# Designing an antibody Fv against a Neisseria type VI secretion protein

A glutamine near the end of a helix is the landmark of this site, and the starting antibody gathers its heavy-chain loops around it. The target is a type VI secretion protein from Neisseria, possibly a single domain of it. All structures and binding outcomes here come from computation, and none is measured.

Target: MEINRLKNKFYLSVFIILLSNSISSYAKSNEIIKNRQLLKNYGIAHCIAKFGEGEWLKKDLGNAKSLYFQAGSYHGDALKHIDRYFGKEMANSKEADSENNPLIFHKCLTIYNSPKYQKFINGLVK

Starting Fv: VH: QVQLVQSGAEVKKPGASVKVSCETSGYSINSHALSWVRQAPGHGLEWMGWIIAIFRTTNYAQKLQGRVTMTTDTSTSTAYMELRSLRSDDTAVYYCARPFDYTYVFAYWGQGTLVTVSS VL: DIQMTQSPSSVSASVGDRVTITCRASQGISDLLAWFQHKPGKAPKLLIYADGKLQSGVPSRFSGSGSGTDFTLTISSLQPEDFATYYCQQTFSGRTTFGQGTRLEIK

Numbering runs sequentially along each chain instead of following an antibody scheme. The glutamine is target Q70, on a helix spanning G62 to A71. A loop from G72 to H75 leads into another helix carrying G76, D77 and K80, which faces the light chain. Each step mutates the working design, meaning the best one so far, and is judged against it.

## Step 1: light-chain S30F

Set against the working design, the light-chain S30F variant has about the same predicted binding. In CDR-L1, the serine hydrogen-bonds to target D77, whereas the phenylalanine rests against that residue. The added surface may offset the lost bond. The mutation is not kept.

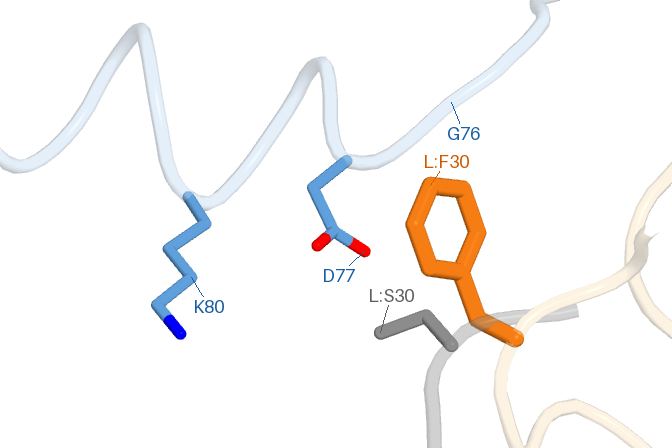
Light-chain S30F beside target G76, D77 and K80, with the old side chain gray, the new one orange and the target's residues blue. The close-ups each come from a single predicted structure, whose polar contacts are dashed; the description keeps to bonds found in a majority of the models.

## Step 2: heavy-chain I52R + light-chain S30R

The expected effect of heavy-chain I52R + light-chain S30R on affinity is strongly detrimental. Before the change, I52 in CDR-H2 lies against target Q70 and A71, and S30 bonds to D77. The variant cannot be placed reliably on the target, so its contacts are unknown. A long, charged arginine plausibly suits the snug position 52 poorly, but neither mutation is tested alone. Both are dropped.

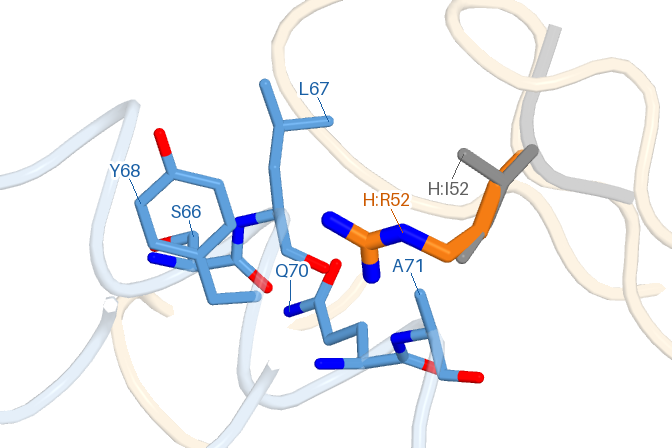
Heavy-chain I52R near target S66, L67, Y68, Q70 and A71, with the variant laid onto the earlier design's pose.

## Step 3: heavy-chain S31F + light-chain L32N

In this binder, heavy-chain S31F + light-chain L32N is predicted to leave binding essentially unaltered. Position 31 in CDR-H1 exchanges contact with target N63 for contact with L67. Light-chain L32 only grazes G76, and the asparagine is similarly distant from G76 and D77. Each mutation could be neutral, or their effects could cancel. Neither is kept.

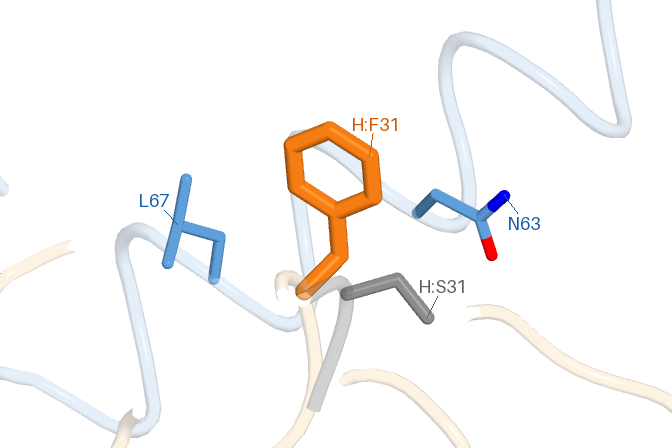
Heavy-chain S31F beside target N63 and L67.

## Step 4: heavy-chain Y104R

Introducing heavy-chain Y104R increases the predicted affinity. The CDR-H3 tyrosine lies against target F69 and Q70 and hydrogen-bonds to the backbone of F69 and G72. Arginine stays against F69 and bonds to the backbone of G72 and Y74, reaching further along the loop. Its flexible side chain ends in hydrogen-bond donors, a likely match for the carbonyls exposed where a helix ends.

The light chain shifts too: F92 forms a backbone-to-backbone bond with target G76, L32 and F92 settle against D77, and S30 loses its bond to D77. Y104R enters the working design.

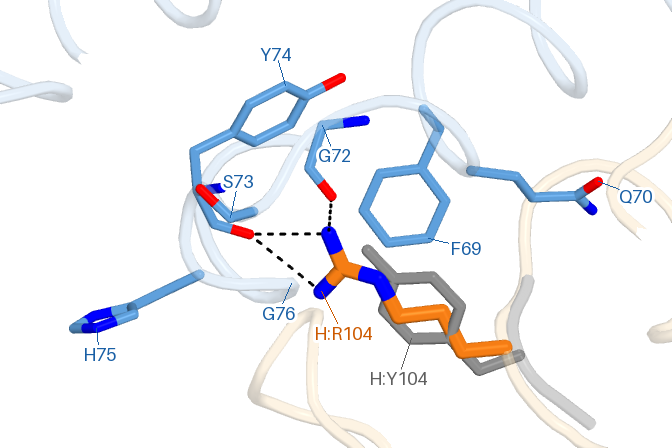
Heavy-chain Y104R with target F69, Q70 and the stretch from G72 to G76.

## Step 5: light-chain S30F

With R104 in place, the light-chain S30F variant looks like a far worse binder than the working design in the prediction. S30 now only skims target D77 and K80, and the phenylalanine variant yields no trustworthy binding arrangement. The same mutation is neutral in step 1, so the shifted light chain may have less room for a ring, though the contacts do not establish this. Serine stays.

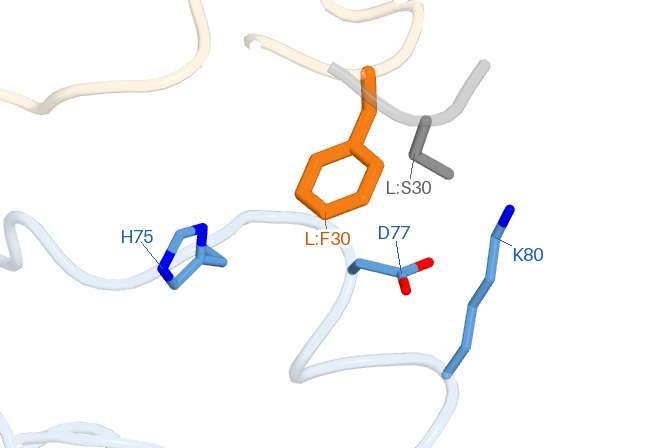
Light-chain S30F near target H75, D77 and K80.

## Step 6: light-chain G94Q

Compared with the working design, the light-chain G94Q variant shows superior computed binding. The CDR-L3 glycine hardly reaches target G72 and S73. Glutamine fills the space against both and hydrogen-bonds to the backbone of A71 and G72, so its amide appears to exploit the same helix end as heavy-chain R104. Heavy-chain H32 also gains a bond to target S66. G94Q is carried forward.

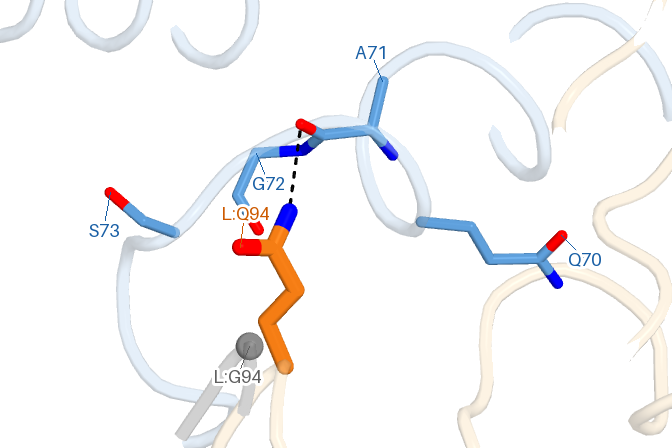
Light-chain G94Q with target Q70, A71, G72 and S73.

## Step 7: heavy-chain A33Q

The modelled effect of heavy-chain A33Q on affinity is detrimental. The CDR-H1 alanine touches target Q70 and hydrogen-bonds to it through its own backbone. Glutamine keeps the contact but loses the bond. Heavy-chain H32 also lets go of S66, and R104 loses its bond to Y74. The larger side chain probably keeps the loop from closing around Q70, and alanine is retained.

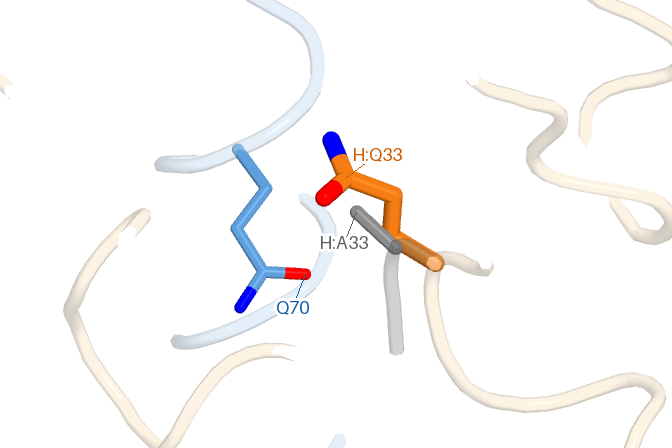
Heavy-chain A33Q beside target Q70.

## Step 8: heavy-chain I52M

Heavy-chain I52M sharply reduces predicted binding. Methionine keeps the isoleucine's contacts with target Q70 and A71 and adds L67, but heavy-chain H32 loses its bond to S66 and light-chain Q94 its bond to A71. A compact, branched side chain may seat the Fv better than a longer, flexible one, even though it touches less of the target. I52 remains.

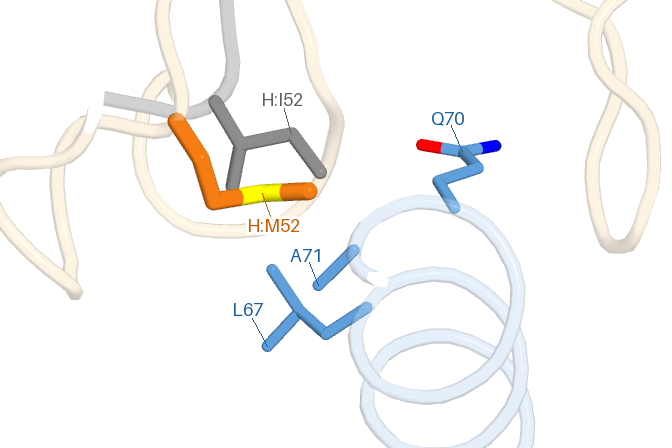
Heavy-chain I52M with target L67, Q70 and A71.

## Step 9: heavy-chain S31T + light-chain L32E

Introducing heavy-chain S31T + light-chain L32E raises the computed affinity. Threonine sits against target N63 as serine does. Light-chain L32 lies against G76 and D77, while its glutamate replacement hydrogen-bonds to the backbone of G76, perhaps suiting the free amide groups at the start of that helix.

Elsewhere in the light chain, S30 regains its bond to D77, and F92 moves its backbone bond from G76 to H75. Light-chain D31 comes close to target D77, a potentially repulsive pairing. The gain cannot be assigned to either mutation alone, and both join the working design.

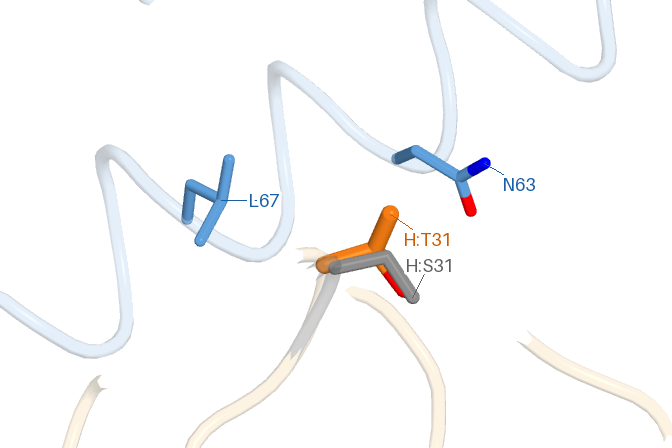
Heavy-chain S31T beside target N63 and L67.

## Step 10: heavy-chain D101Q

The heavy-chain D101Q variant is predicted to be a much worse binder than the working design. The CDR-H3 aspartate only brushes target S66, whereas glutamine reaches G62 and bonds to its backbone. Meanwhile heavy-chain H32 eases away from S66 and light-chain Q94 from G72. These changes hardly explain so large a loss; the aspartate may help shape its own loop. It is kept.

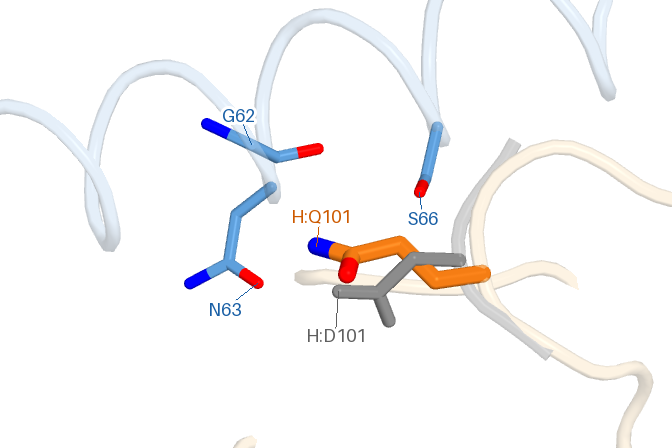
Heavy-chain D101Q near target G62, N63 and S66.

## Step 11: heavy-chain T103G

Against the working design, the modelled binding of the heavy-chain T103G variant is far inferior. Both residues bond to target Q70 through their backbone. With glycine, heavy-chain D101 gains backbone bonds to S66 and Q70, but CDR-H1 loosens: T31 leaves N63, H32 lies less closely against S66, and A33 loses its bond to Q70. The branched threonine may restrain CDR-H3 in a shape that lets both loops engage, and it stays.

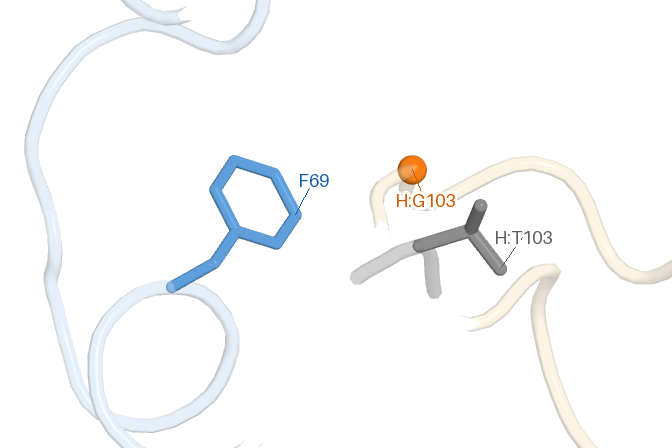
Heavy-chain T103G near target F69.

## Step 12: heavy-chain H32S

The predicted effect of heavy-chain H32S on affinity is unfavorable. The CDR-H1 histidine both rests against target S66 and hydrogen-bonds to it. Serine does neither and makes only faint contact with L67 and Q70. It is polar but apparently too short to replace the ring, so H32 remains.

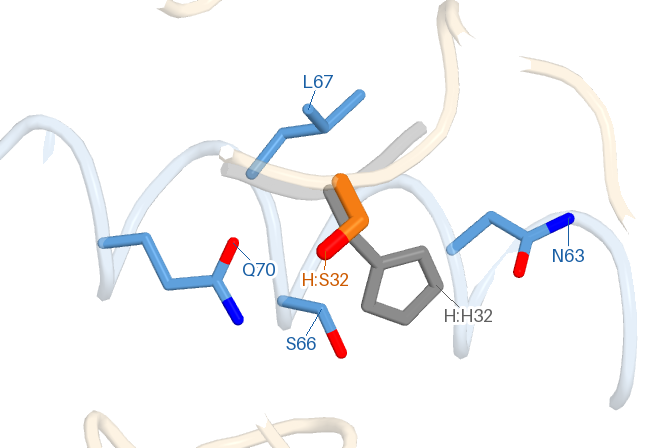
Heavy-chain H32S with target N63, S66, L67 and Q70.

## Step 13: light-chain Q94L

In this binder, light-chain Q94L is expected to weaken binding greatly. Leucine still touches target S73, but it loses contact with G72 and cannot make the glutamine's bonds to the A71 and G72 backbone. Light-chain E32 also loses its bond to G76. Since glutamine outperforms both glycine and leucine, the position seems to need a polar tip as well as reach. Q94 is retained.

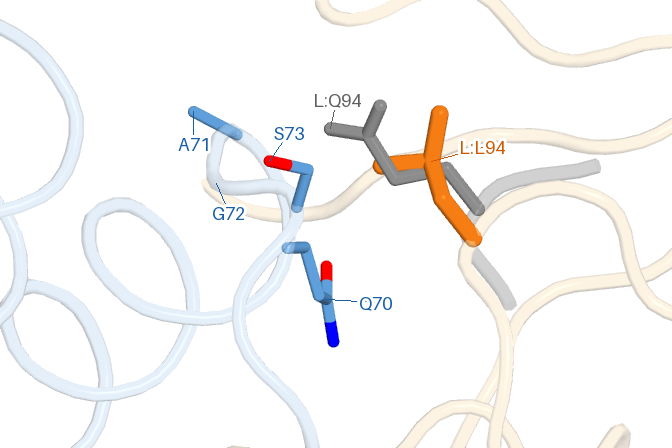
Light-chain Q94L with target Q70, A71, G72 and S73.

## Step 14: heavy-chain F55T

Introducing heavy-chain F55T causes a large drop in predicted affinity. The CDR-H2 phenylalanine covers a hydrophobic patch of target L67, Y68 and A71, while threonine makes no lasting contact. New bonds form to S66 and G62, but heavy-chain A33 and F100 lose their backbone bonds to Q70, and Y102 loses its own to S66. The ring probably anchors the surrounding loops, and it is kept.

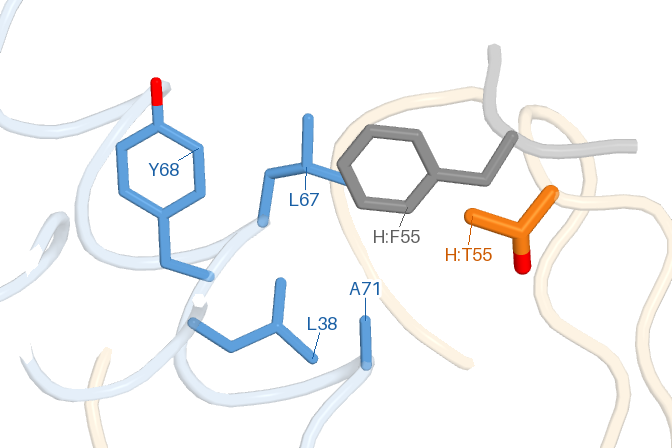
Heavy-chain F55T near target L38, L67, Y68 and A71.

## Step 15: light-chain S30N

By prediction, the light-chain S30N variant looks like neither a better nor a worse binder than the working design. Asparagine gives up the serine's bond to target D77 and only just reaches that residue, while light-chain D31 moves away from D77's like charge. The bond may be worth little, or the eased repulsion may compensate for it. The mutation is not adopted.

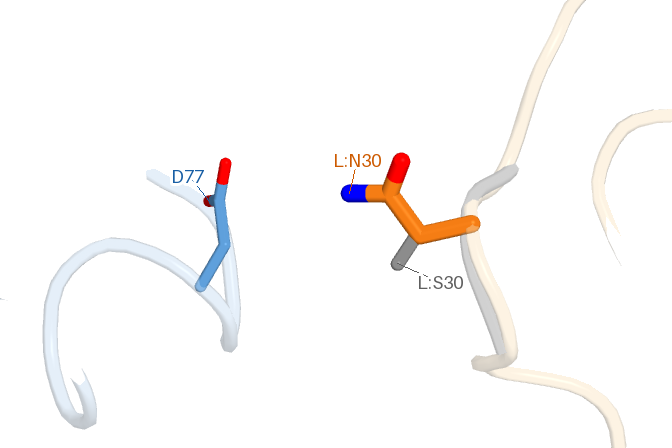
Light-chain S30N beside target D77.

## Step 16: heavy-chain Y102P

Set against the working design, the heavy-chain Y102P variant has inferior predicted binding. The CDR-H3 tyrosine lies along target K65 and bonds to S66 through its backbone. Proline lacks a backbone NH and only glances off Y42, F69 and L79. Heavy-chain D101 picks up bonds to S66 and Q70, but A33 and F100 lose theirs to Q70, and R104 loses its bond to F69. The rigid residue likely reshapes the loop, and tyrosine stays.

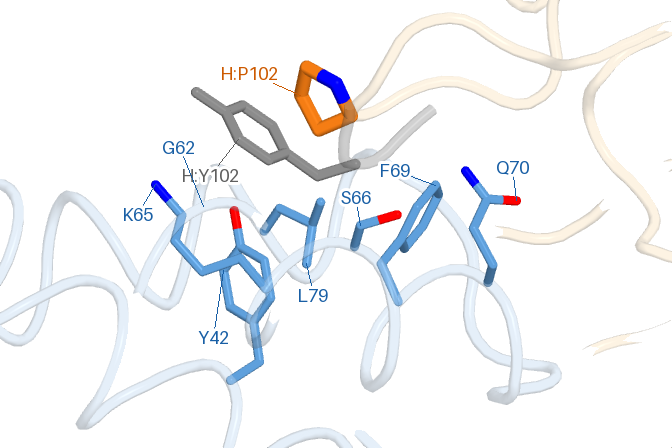
Heavy-chain Y102P among target Y42, G62, K65, S66, F69, Q70 and L79.

## The final design

The best design overall is the one from step 9, carrying heavy-chain S31T + Y104R and light-chain L32E + G94Q. It is predicted to bind far better than the starting Fv, and its interface is modelled with confidence.

Final Fv: VH: QVQLVQSGAEVKKPGASVKVSCETSGYSINTHALSWVRQAPGHGLEWMGWIIAIFRTTNYAQKLQGRVTMTTDTSTSTAYMELRSLRSDDTAVYYCARPFDYTRVFAYWGQGTLVTVSS VL: DIQMTQSPSSVSASVGDRVTITCRASQGISDELAWFQHKPGKAPKLLIYADGKLQSGVPSRFSGSGSGTDFTLTISSLQPEDFATYYCQQTFSQRTTFGQGTRLEIK

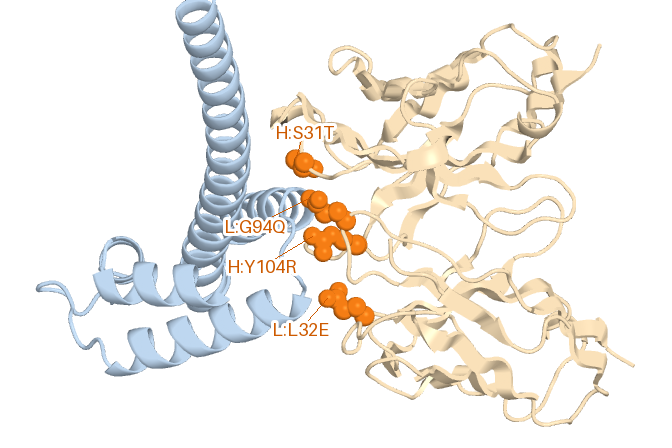
The whole final complex, with the target pale blue, the binder pale orange and the side chains that differ from the start as orange spheres.

## What the target wants from a binder

The predictions favor a binder that surrounds target Q70 with backbone hydrogen bonds, here from heavy-chain A33, F100 and T103. This seems to call for a small side chain at 33 and a CDR-H3 that keeps its shape, with D101, Y102 and T103 intact. Along the same helix, target L67, Y68 and A71 suit the aromatic heavy-chain F55, flanked by I52 and I54, and target S66 suits the polar ring of heavy-chain H32.

The exposed target backbone from F69 to Y74 favors long side chains with hydrogen-bond donors, namely heavy-chain R104 and light-chain Q94. Beyond it, light-chain F92 meets H75, E32 bonds to G76 and D31 forms a salt bridge with K80, although E32's benefit is seen only together with heavy-chain T31. Light-chain position 30 accepts serine or asparagine.

The predictions disfavor longer side chains at heavy-chain 33 and 52, small ones at 32 and 55, and glutamine at 101, proline at 102 or glycine at 103. In the light chain, they argue against leucine at 94 and, once heavy-chain R104 is present, phenylalanine at 30. A new local contact tends not to pay when established contacts around Q70, S66 or the target loop are lost with it.